Side-chain replacements in an antibody Fv against a bacterial nucleotidyltransferase

The target was a bacterial nucleotidyltransferase: MKRIHVTSREEVLRILGAALPELRERYGVRRLALYGSFAHGQPGPESDVDLLVELERPLGLVFVDLVYDLERKLGRKVELLTFDTLKFNQEHPRYQEIALNIQRTLTNVETPTR

The starting Fv, numbered sequentially along each chain, was: VH: QVQLQESGPGLVAPSQSLSITCTVSGFDLFSAGINWVRQPPGKGLEWLGMIFQAGDTLYNSALKSRLSISKDNSKSQVFLKMNSLHTDDTARYYCARYISYSDFYWGQGTTLTVSS VL: DIVLTQSPASLSASVGETVTITCRASGNIYNRLAWYQQKQGKSPQLLVYYADDLADGVPSRFSGSGSGTQYSLKINSLQPDDFGSYYCQHSGDNYITFGGGTKLEIK

A model of the two together, with the target as the first chain:
């Protein structure tokens, strides 16, 4: 099987968009969004894929399975945060700048056109 | 650079309570879960529990009634508390970052001796 | 909860030999298994995750294999630094557990 290794914003959005029904069923994913260098269209050769996820309920250790599954789908390391974690921490001074930057650069993953 | 460092009292009497602190640097506690694992002298590894990014916890079911894990994100500290200590609780105690299957990063550990 | 049984509990081998350590799970763990090396006086270090994925910086003479309830760590061409203890580890949905360990000693 050919190994996937994404190099562009468009590849990330296409692969994850196609995967959303599976991710919803297996992990309770409500929303998935891209931020960081891939969202800007300027990923480097070593860039992680930065993702933000909204979950129907806490996953516990199954969260680690979700990270691994996303990494396999994209062929890159994934940094995965939840929307709840971001909201909970955005009042802390050192995290306000991070939270604001993420909000500015979000690109939602969309399912293919209905 | 990711670092985790455990600190604790070293020596505690039986029936007393323990508090060990894990101080982290090189990453933020809101982005990673932290595990606690212990190892009695000459024995294997035993998972105690963990605290997730959002503050929810899991515990080893055999020890759950005696354990509490909490954190202070602003201080970059995670706390392990254990009540009703026995001499069998003598061990080296580790904290470890766990983000993904490939990202399990351990502190150096701190030794606790439970003795009269 | 899943119980992991490692075998052998201890093993003697010479530099240059190939050894295999096994980990048996009490039920299917769907490759959610890792291997750790712990040298005397040191913290454990990850070798293999998800049954057969090699961790960064780990020499290719280490390899993991298995599925279902049976998993193995193979070490080809043993080096002096390979002697120490080895642990398998399973991440369940709401717990983590370790095997009992295998002590690898120089013959």
């Amino acid at each position: 099987m050919k190994r996937i290794h994404v190099t562009s914003r468009e590849e990330v959005l296409r692969i994850l968009g196609a995967a959303l029904p599976e991710l919803r069923e297996r992990y309770g994913v409500r929303r998935l969004a891209l931020y960081g260098s891939f969202a800007h269209g300027q990923p480097g050769p070593e860039s992680d894929v930065d993702l933000l996820v909204e979950l129907e309920r806490p996953l516990g250790l199954v969260f680690v399975d979700l990270v691994y599954d996303l990494e396999r789908k994209l062929g890159r390391k994934v940094e995965l945060l939840t929307f709840d974690t971001l909201k909970f921490n955005q009042e802390h001074p050192r995290y306000q700048e991070i939270a604001l930057n993420i909000q500015r650069t979000l690109t939602n993953v969309e399912t293919p056109t209905r | 650079q990711v670092q985790l460092q455990e600190s604790g009292p070293g020596l505690v009497a039986p029936s007393q309570s323990l508090s060990i602190t894990c101080t982290v640097s090189g990453f933020d506690l809101f982005s990673a879960g932290i595990n606690w694992v212990r190892q009695p002298p000459g024995k294997g590894l035993e998972w105690l529990g963990m605290i997730f990014q959002a503050g929810d916890t899991l515990y080893n079911s055999a020890l759950k009634s005696r354990l509490s894990i909490s954190k202070d994100n602003s201080k970059s500290q995670v706390f392990l508390k254990m009540n009703s200590l026995h001499t069998d609780d003598t061990a080296r105690y580790y904290c470890a970052r766990y983000i993904s299957y490939s990202d399990f990063y351990w502190g150096q550990g701190t030794t606790l001796t439970v003795s009269s | 909860d899943i119980v992991l049984t490692q075998s052998p509990a201890s093993l003697s081998a010479s530099v240059g030999e190939t050894v295999t350590i096994t980990c048996r799970a009490s039920g299917n763990i769907y490759n959610r298994l890792a291997w750790y090396q712990q040298k005397q006086g040191k913290s454990p270090q990850l070798l293999v995750y998800y049954a057969d994925d090699l961790a960064d910086g780990v020499p290719s003479r280490f390899s993991g294999s298995g599925s279902g309830t049976q998993y193995s760590l193979k070490i080809n061409s043993l080096q002096p630094d390979d002697f120490g203890s080895y642990y398998c580890q399973h991440s369940g949905d709401n717990y983590i557990t370790f095997g009992g360990g295998t002590k690898l000693e120089i013959k």

All structures and outcomes here were computed, not measured by experiment.

The first design changed heavy D to E at position 28 and heavy F to A at position 30. Both old residues lay against target Y95, the aspartate also hydrogen bonding to it and the phenylalanine reaching T85 and N89. The predicted outcome was a less stable complex. Heavy E28 formed a salt bridge with target R94, but heavy A30 only grazed T85 and N89, so the new charge pair probably could not repay the lost packing.

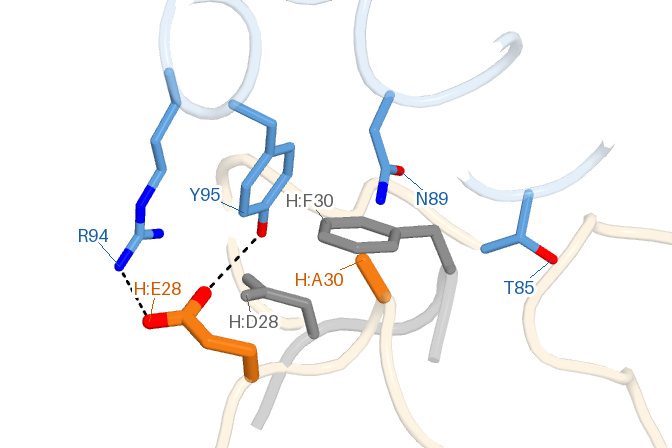
Heavy F to A at 30 and D to E at 28 near target T85, N89, R94 and Y95, with old side chains gray, new ones orange and target residues blue. The close-ups each come from a single predicted structure, whose polar contacts are dashed; the text goes by what most predictions agree on, which may be fewer bonds.

Next came four heavy replacements in the starting Fv: F to I at position 52, Y to I at 98, I to F at 99 and Y to K at 101. The originals covered target G60, L61, V64, D65 and Y68, and brushed V67. I'd call this set a heavy loser for predicted binding. No reliable bound arrangement emerged, so contacts could not explain it.

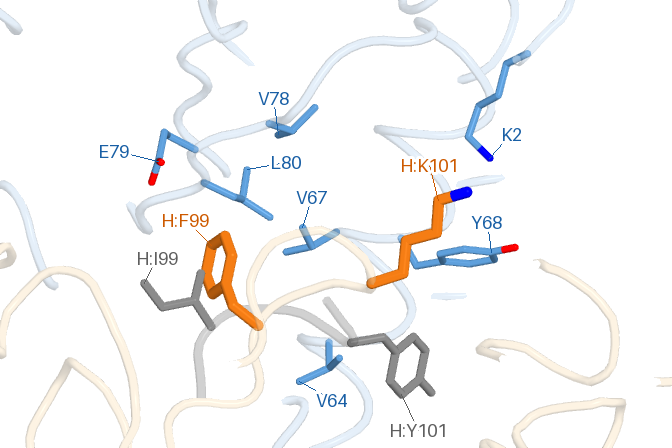
Heavy Y to K at 101 and I to F at 99 near target V64, V67, Y68 and E79.

Heavy A to E at position 54 replaced a residue that only grazed target T85. With it applied, predicted binding stayed about flat. The glutamate also just grazed T85, apparently adding nothing, and was not kept.

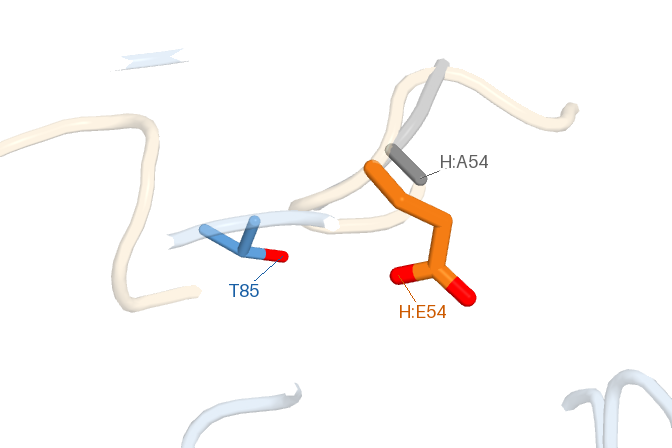
Heavy A to E at 54 beside target T85.

Another design changed heavy Y to L at position 101 and heavy D to E at 103. The tyrosine lay across target V64, D65 and Y68, hydrogen bonding to D65, while the aspartate paired with target K77. Adding these was expected to make binding much weaker. The bound geometry was too uncertain to read, though losing the ring's broad contact was a plausible cause.

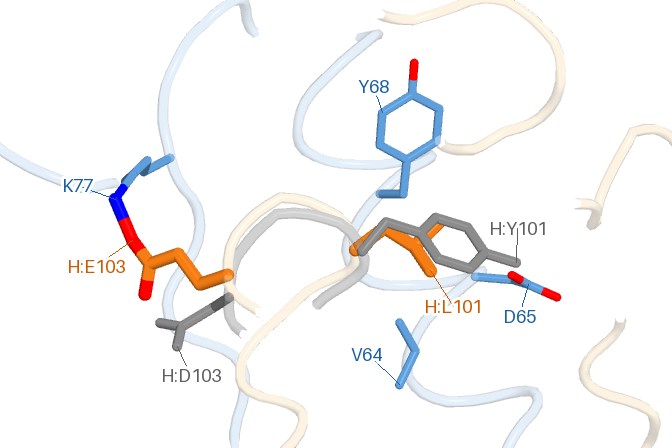
Heavy Y to L at 101 and D to E at 103 near target V64, D65, Y68 and K77.

Heavy S to K at position 31, in CDR-H1, replaced a serine that scarcely reached target L81. Swapping it in left a stronger predicted binder, which became the current lead. The lysine rested on L81 and formed a salt bridge with target E79, so its greasy stem and charged tip likely both helped. Heavy F30 also gained L81, and light D53 paired with target R72.

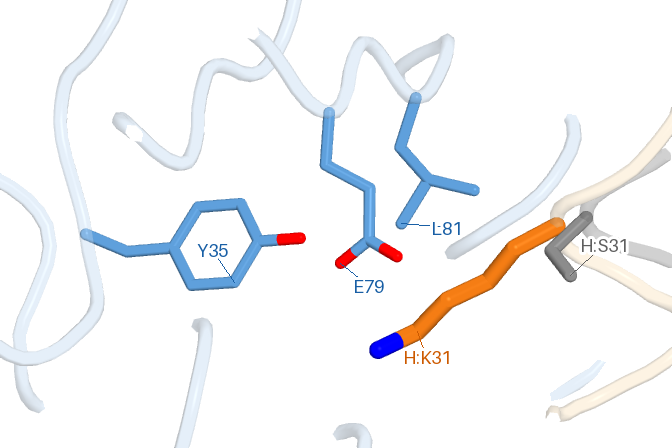
Heavy S to K at 31 near target Y35, E79 and L81.

On that lead came heavy D to L at position 28 and heavy A to E at 54, where the old residues now only skimmed target Y95 and T85, respectively. The pair favored modelled binding and was carried forward. Heavy L28 found a hydrophobic partner in target I98. Heavy E54 packed and hydrogen bonded with target T82, despite nearby D84, and heavy K31 gained a hydrogen bond to target Y35. The glutamate had been neutral alone, hinting that leucine mattered, but on a different background.

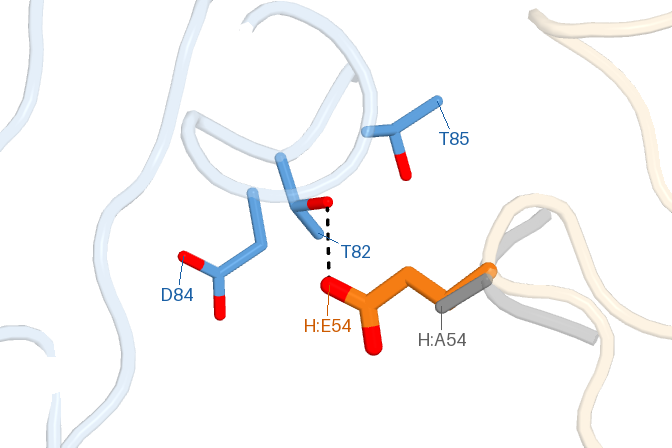
Heavy A to E at 54 near target T82, D84 and T85.

The next design combined heavy Y to M at position 98, heavy F to N at 104, light Y to W at 50 and light I to L at 96. Heavy Y98 touched target L61 and V64, light Y50 touched Y68, light I96 touched L61, and heavy F104 had no lasting contact. The computed outcome was a more stable complex, and all four joined the current lead. Those positions kept their partners, while heavy I99 gained target E79 and heavy S100 lost V67. Better hydrophobic fit was possible, but the contacts singled out no replacement.

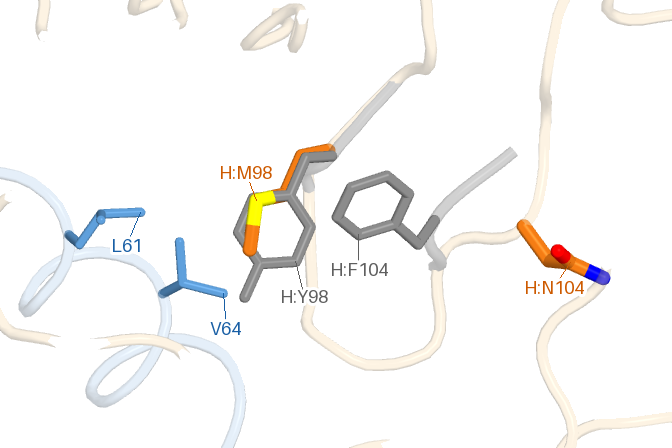
Heavy Y to M at 98 and F to N at 104, with target L61 and V64.

Then came heavy Q to E at position 53, Y to R at 101 and S to T at 102, plus light D to S at 93. Heavy Q53 hydrogen bonded to target T85 and the L80 and T82 backbone, heavy Y101 covered V64, D65 and Y68, and heavy S102 brushed E71 and K77. Light D93 touched target V62 and bonded backbone to backbone with L61. I'd call this a big predicted loser. Heavy E53 lost the hydrogen bonds, perhaps because glutamate lacks the amide donor, heavy R101 held no contact, and light S93 kept only the backbone bond.

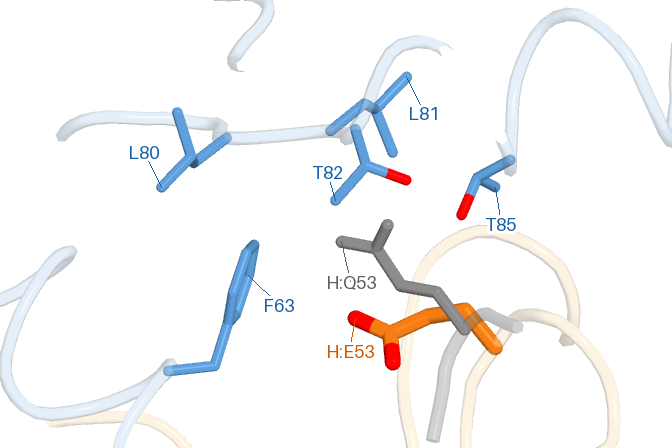
Heavy Q to E at 53 near target F63, L80, L81, T82 and T85.

Heavy L to F at position 28 was tried with light R to Y at 32, D to N at 93 and Y to F at 95. In order, the originals touched target I98, paired with D65, held L61 and V62, and grazed L61. Predicted binding went sharply down. Heavy F28 added target Y95, but the D65 salt bridge vanished and heavy M98 left L61 and V64, losses that probably outweighed the gain.

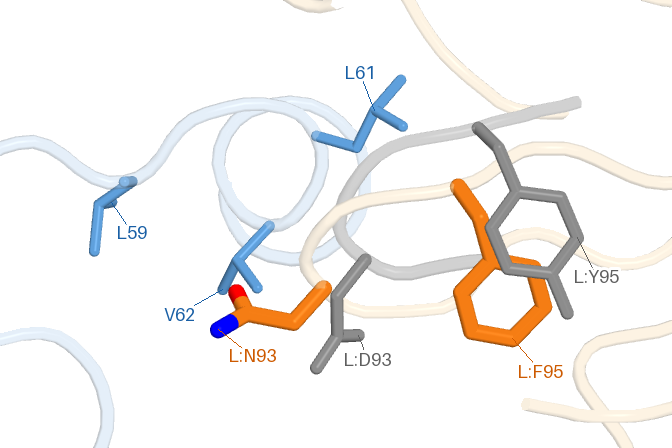
Light D to N at 93 and Y to F at 95 near target L59, L61 and V62.

Heavy L to V at position 28 and light D to M at 93 replaced residues touching target I98 and the L61 and V62 pair, respectively. Adding them was predicted to make binding far weaker. Light M93 reached target L59 instead of V62, heavy V28 seemed too short for I98, and heavy K31 lost E79 and Y35, suggesting a wider shift.

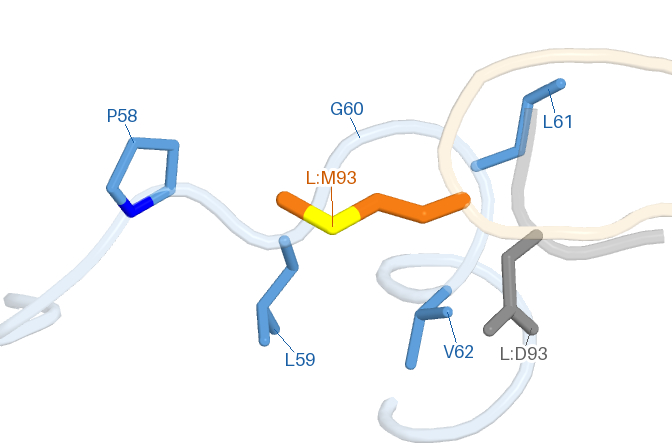
Light D to M at 93 near target L59, G60, L61 and V62.

Heavy F to Y at position 52 added a hydroxyl to the CDR-H2 ring resting on target G60 and L61. The swap left a weaker predicted binder. Tyrosine kept G60 but traded L61 packing for a hydrogen bond to its backbone. The polar group may have fitted this greasy spot poorly.

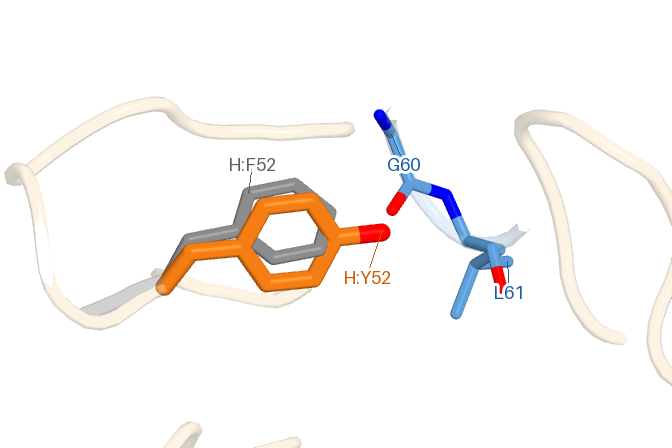
Heavy F to Y at 52 beside target G60 and L61.

Light G to T at position 92 altered a CDR-L3 residue that skimmed target L61. Its influence on modelled binding was roughly neutral, and the lead stood. Threonine made no lasting contact. Light D93 let go of target L61 and V62, but light N94 bonded to the L61 backbone, perhaps compensating.

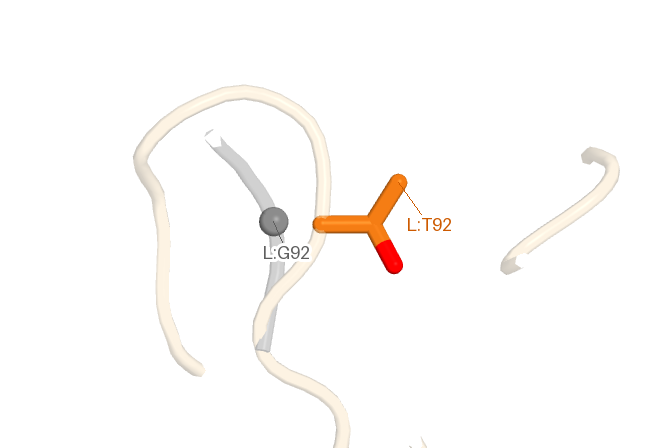
Light G to T at 92, with no target residue close enough to draw.

Heavy Y to V at position 101 and light D to T at 93 replaced the ring on target V64, D65 and Y68 and the aspartate on L61 and V62. The predicted outcome was a greatly destabilized complex. Threonine kept the backbone bond, but valine held nothing, and heavy F52 and M98 came off L61. Lost hydrophobic coverage was the likely cost.

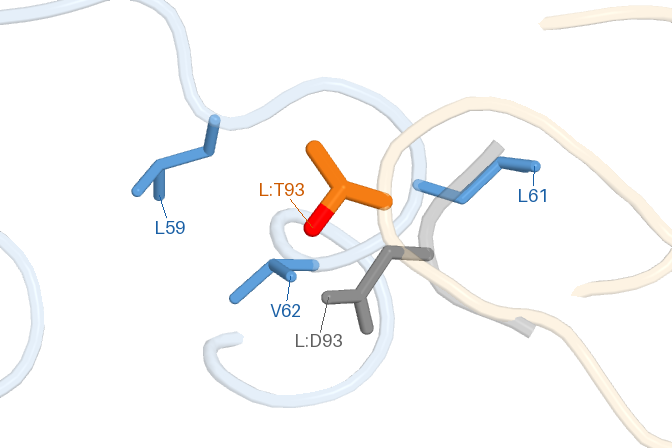
Light D to T at 93 near target L59, L61 and V62.

Heavy F to M at position 52 came with light G to H at 92. The phenylalanine sat on target G60 and L61, and the glycine brushed L61. I'd call the pair about neutral for predicted binding, and it was not kept. Methionine held only G60 and histidine nothing, while light N94 again bonded to L61. New packing by heavy F30 on target T85 and heavy Q53 on F63 may have offset the losses.

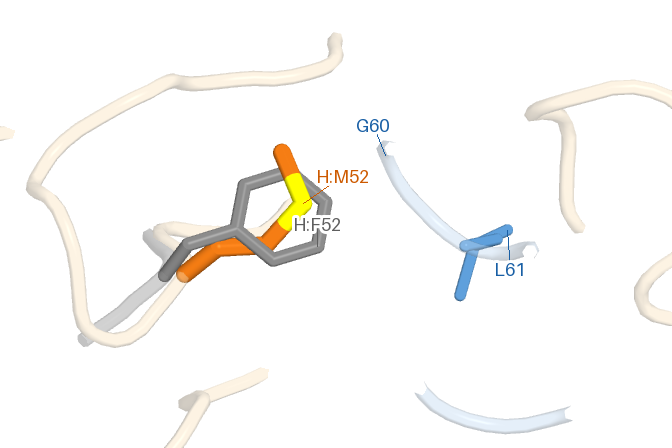
Heavy F to M at 52 beside target G60 and L61.

Another design combined heavy L to N at position 58 and Y to F at 101 with light R to G at 32 and D to E at 93. Together the originals covered target L61, V62, V64, D65 and Y68. Computed binding went far down. Heavy F101 kept only Y68, heavy N58 left L61, and light G32 touched nothing. Removing both polar partners of target D65 probably contributed.

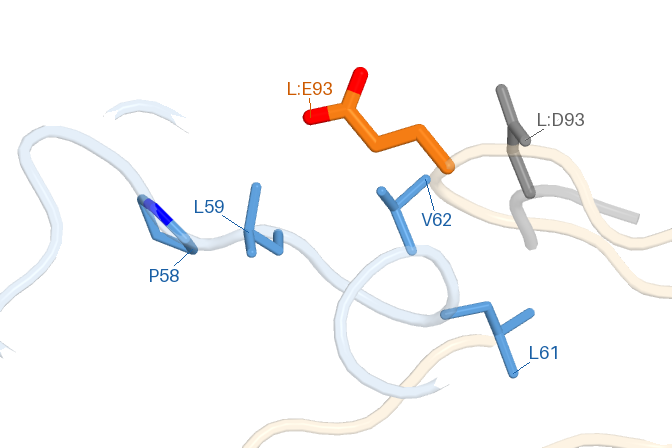
Light D to E at 93 near target P58, L59, L61 and V62.

Light Y to R at position 49 replaced a framework ring lying against target Y68. Adding it was expected to weaken binding greatly. Arginine kept Y68 and gained a salt bridge to target E71, yet heavy M98 lost L61 and V64 and heavy I99 lost E79. The new pairing seemingly came at the expense of CDR-H3 packing.

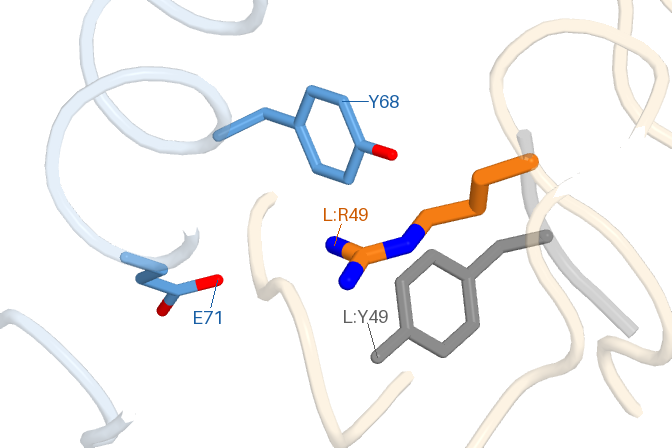
Light Y to R at 49 near target Y68 and E71.

Heavy F to L at position 30 was paired with light Y to L at 95. The former touched target L81, N89 and Y95, and the latter grazed L61. Swapping them in left a much weaker predicted binder. Heavy L30 traded target L81 for T85, and heavy Q53 lost its T82 backbone bond, while light L95 still only grazed L61. The phenylalanine may have braced this region, though neither replacement was tested alone.

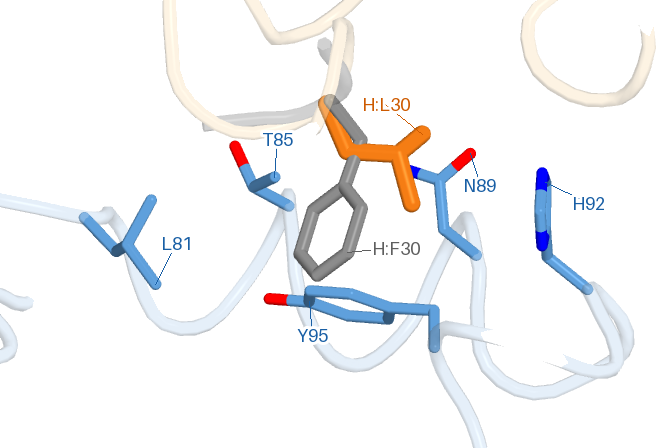
Heavy F to L at 30 near target L81, T85, N89, H92 and Y95.

Heavy L to V at position 58 shortened a CDR-H2 side chain touching target L61. It had an essentially neutral influence on predicted binding and was not kept. Valine lost the contact, probably a tolerable loss because several other residues surrounded L61.

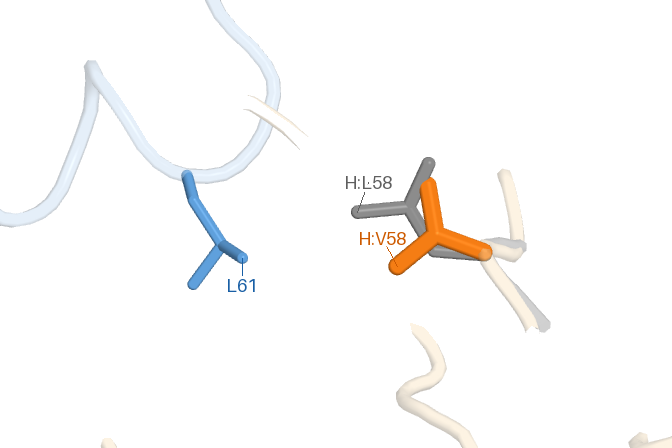
Heavy L to V at 58 near target L61.

The best design, predicted to bind far better than the start, carried heavy L28, K31, E54, M98 and N104 with light W50 and L96: VH: QVQLQESGPGLVAPSQSLSITCTVSGFLLFKAGINWVRQPPGKGLEWLGMIFQEGDTLYNSALKSRLSISKDNSKSQVFLKMNSLHTDDTARYYCARMISYSDNYWGQGTTLTVSS VL: DIVLTQSPASLSASVGETVTITCRASGNIYNRLAWYQQKQGKSPQLLVYWADDLADGVPSRFSGSGSGTQYSLKINSLQPDDFGSYYCQHSGDNYLTFGGGTKLEIK

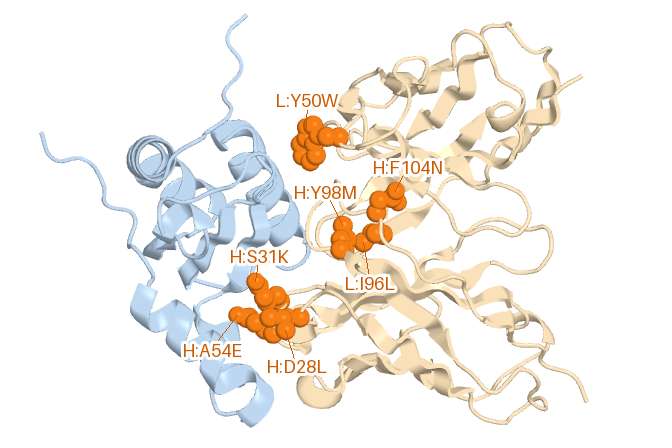
The whole final complex, with the target pale blue, the binder pale orange and side chains differing from the start as orange spheres.

Overall, the predictions favored hydrophobic cover for target L61 and V64, supplied by heavy F52 and M98 and light L96, and aromatics around target Y68, supplied by heavy Y101 and light Y49 and W50. Target D65 was well served by a hydrogen bond from heavy Y101 and the positive charge of light R32. Around target E79 and L81, lysine at heavy 31 was the one isolated gain. The best model also had phenylalanine at heavy 30, hydrogen-bonding glutamine at heavy 53, and leucine at heavy 28 reaching target I98.

The predictions argued against tyrosine at heavy 52 and arginine at light 49, where new polar contacts came with lost packing. Every design replacing heavy F30 or Y101, or light R32 or D93, also fared worse, though always alongside other replacements. Valine at heavy 58 and threonine at light 92 were tolerated without predicted benefit.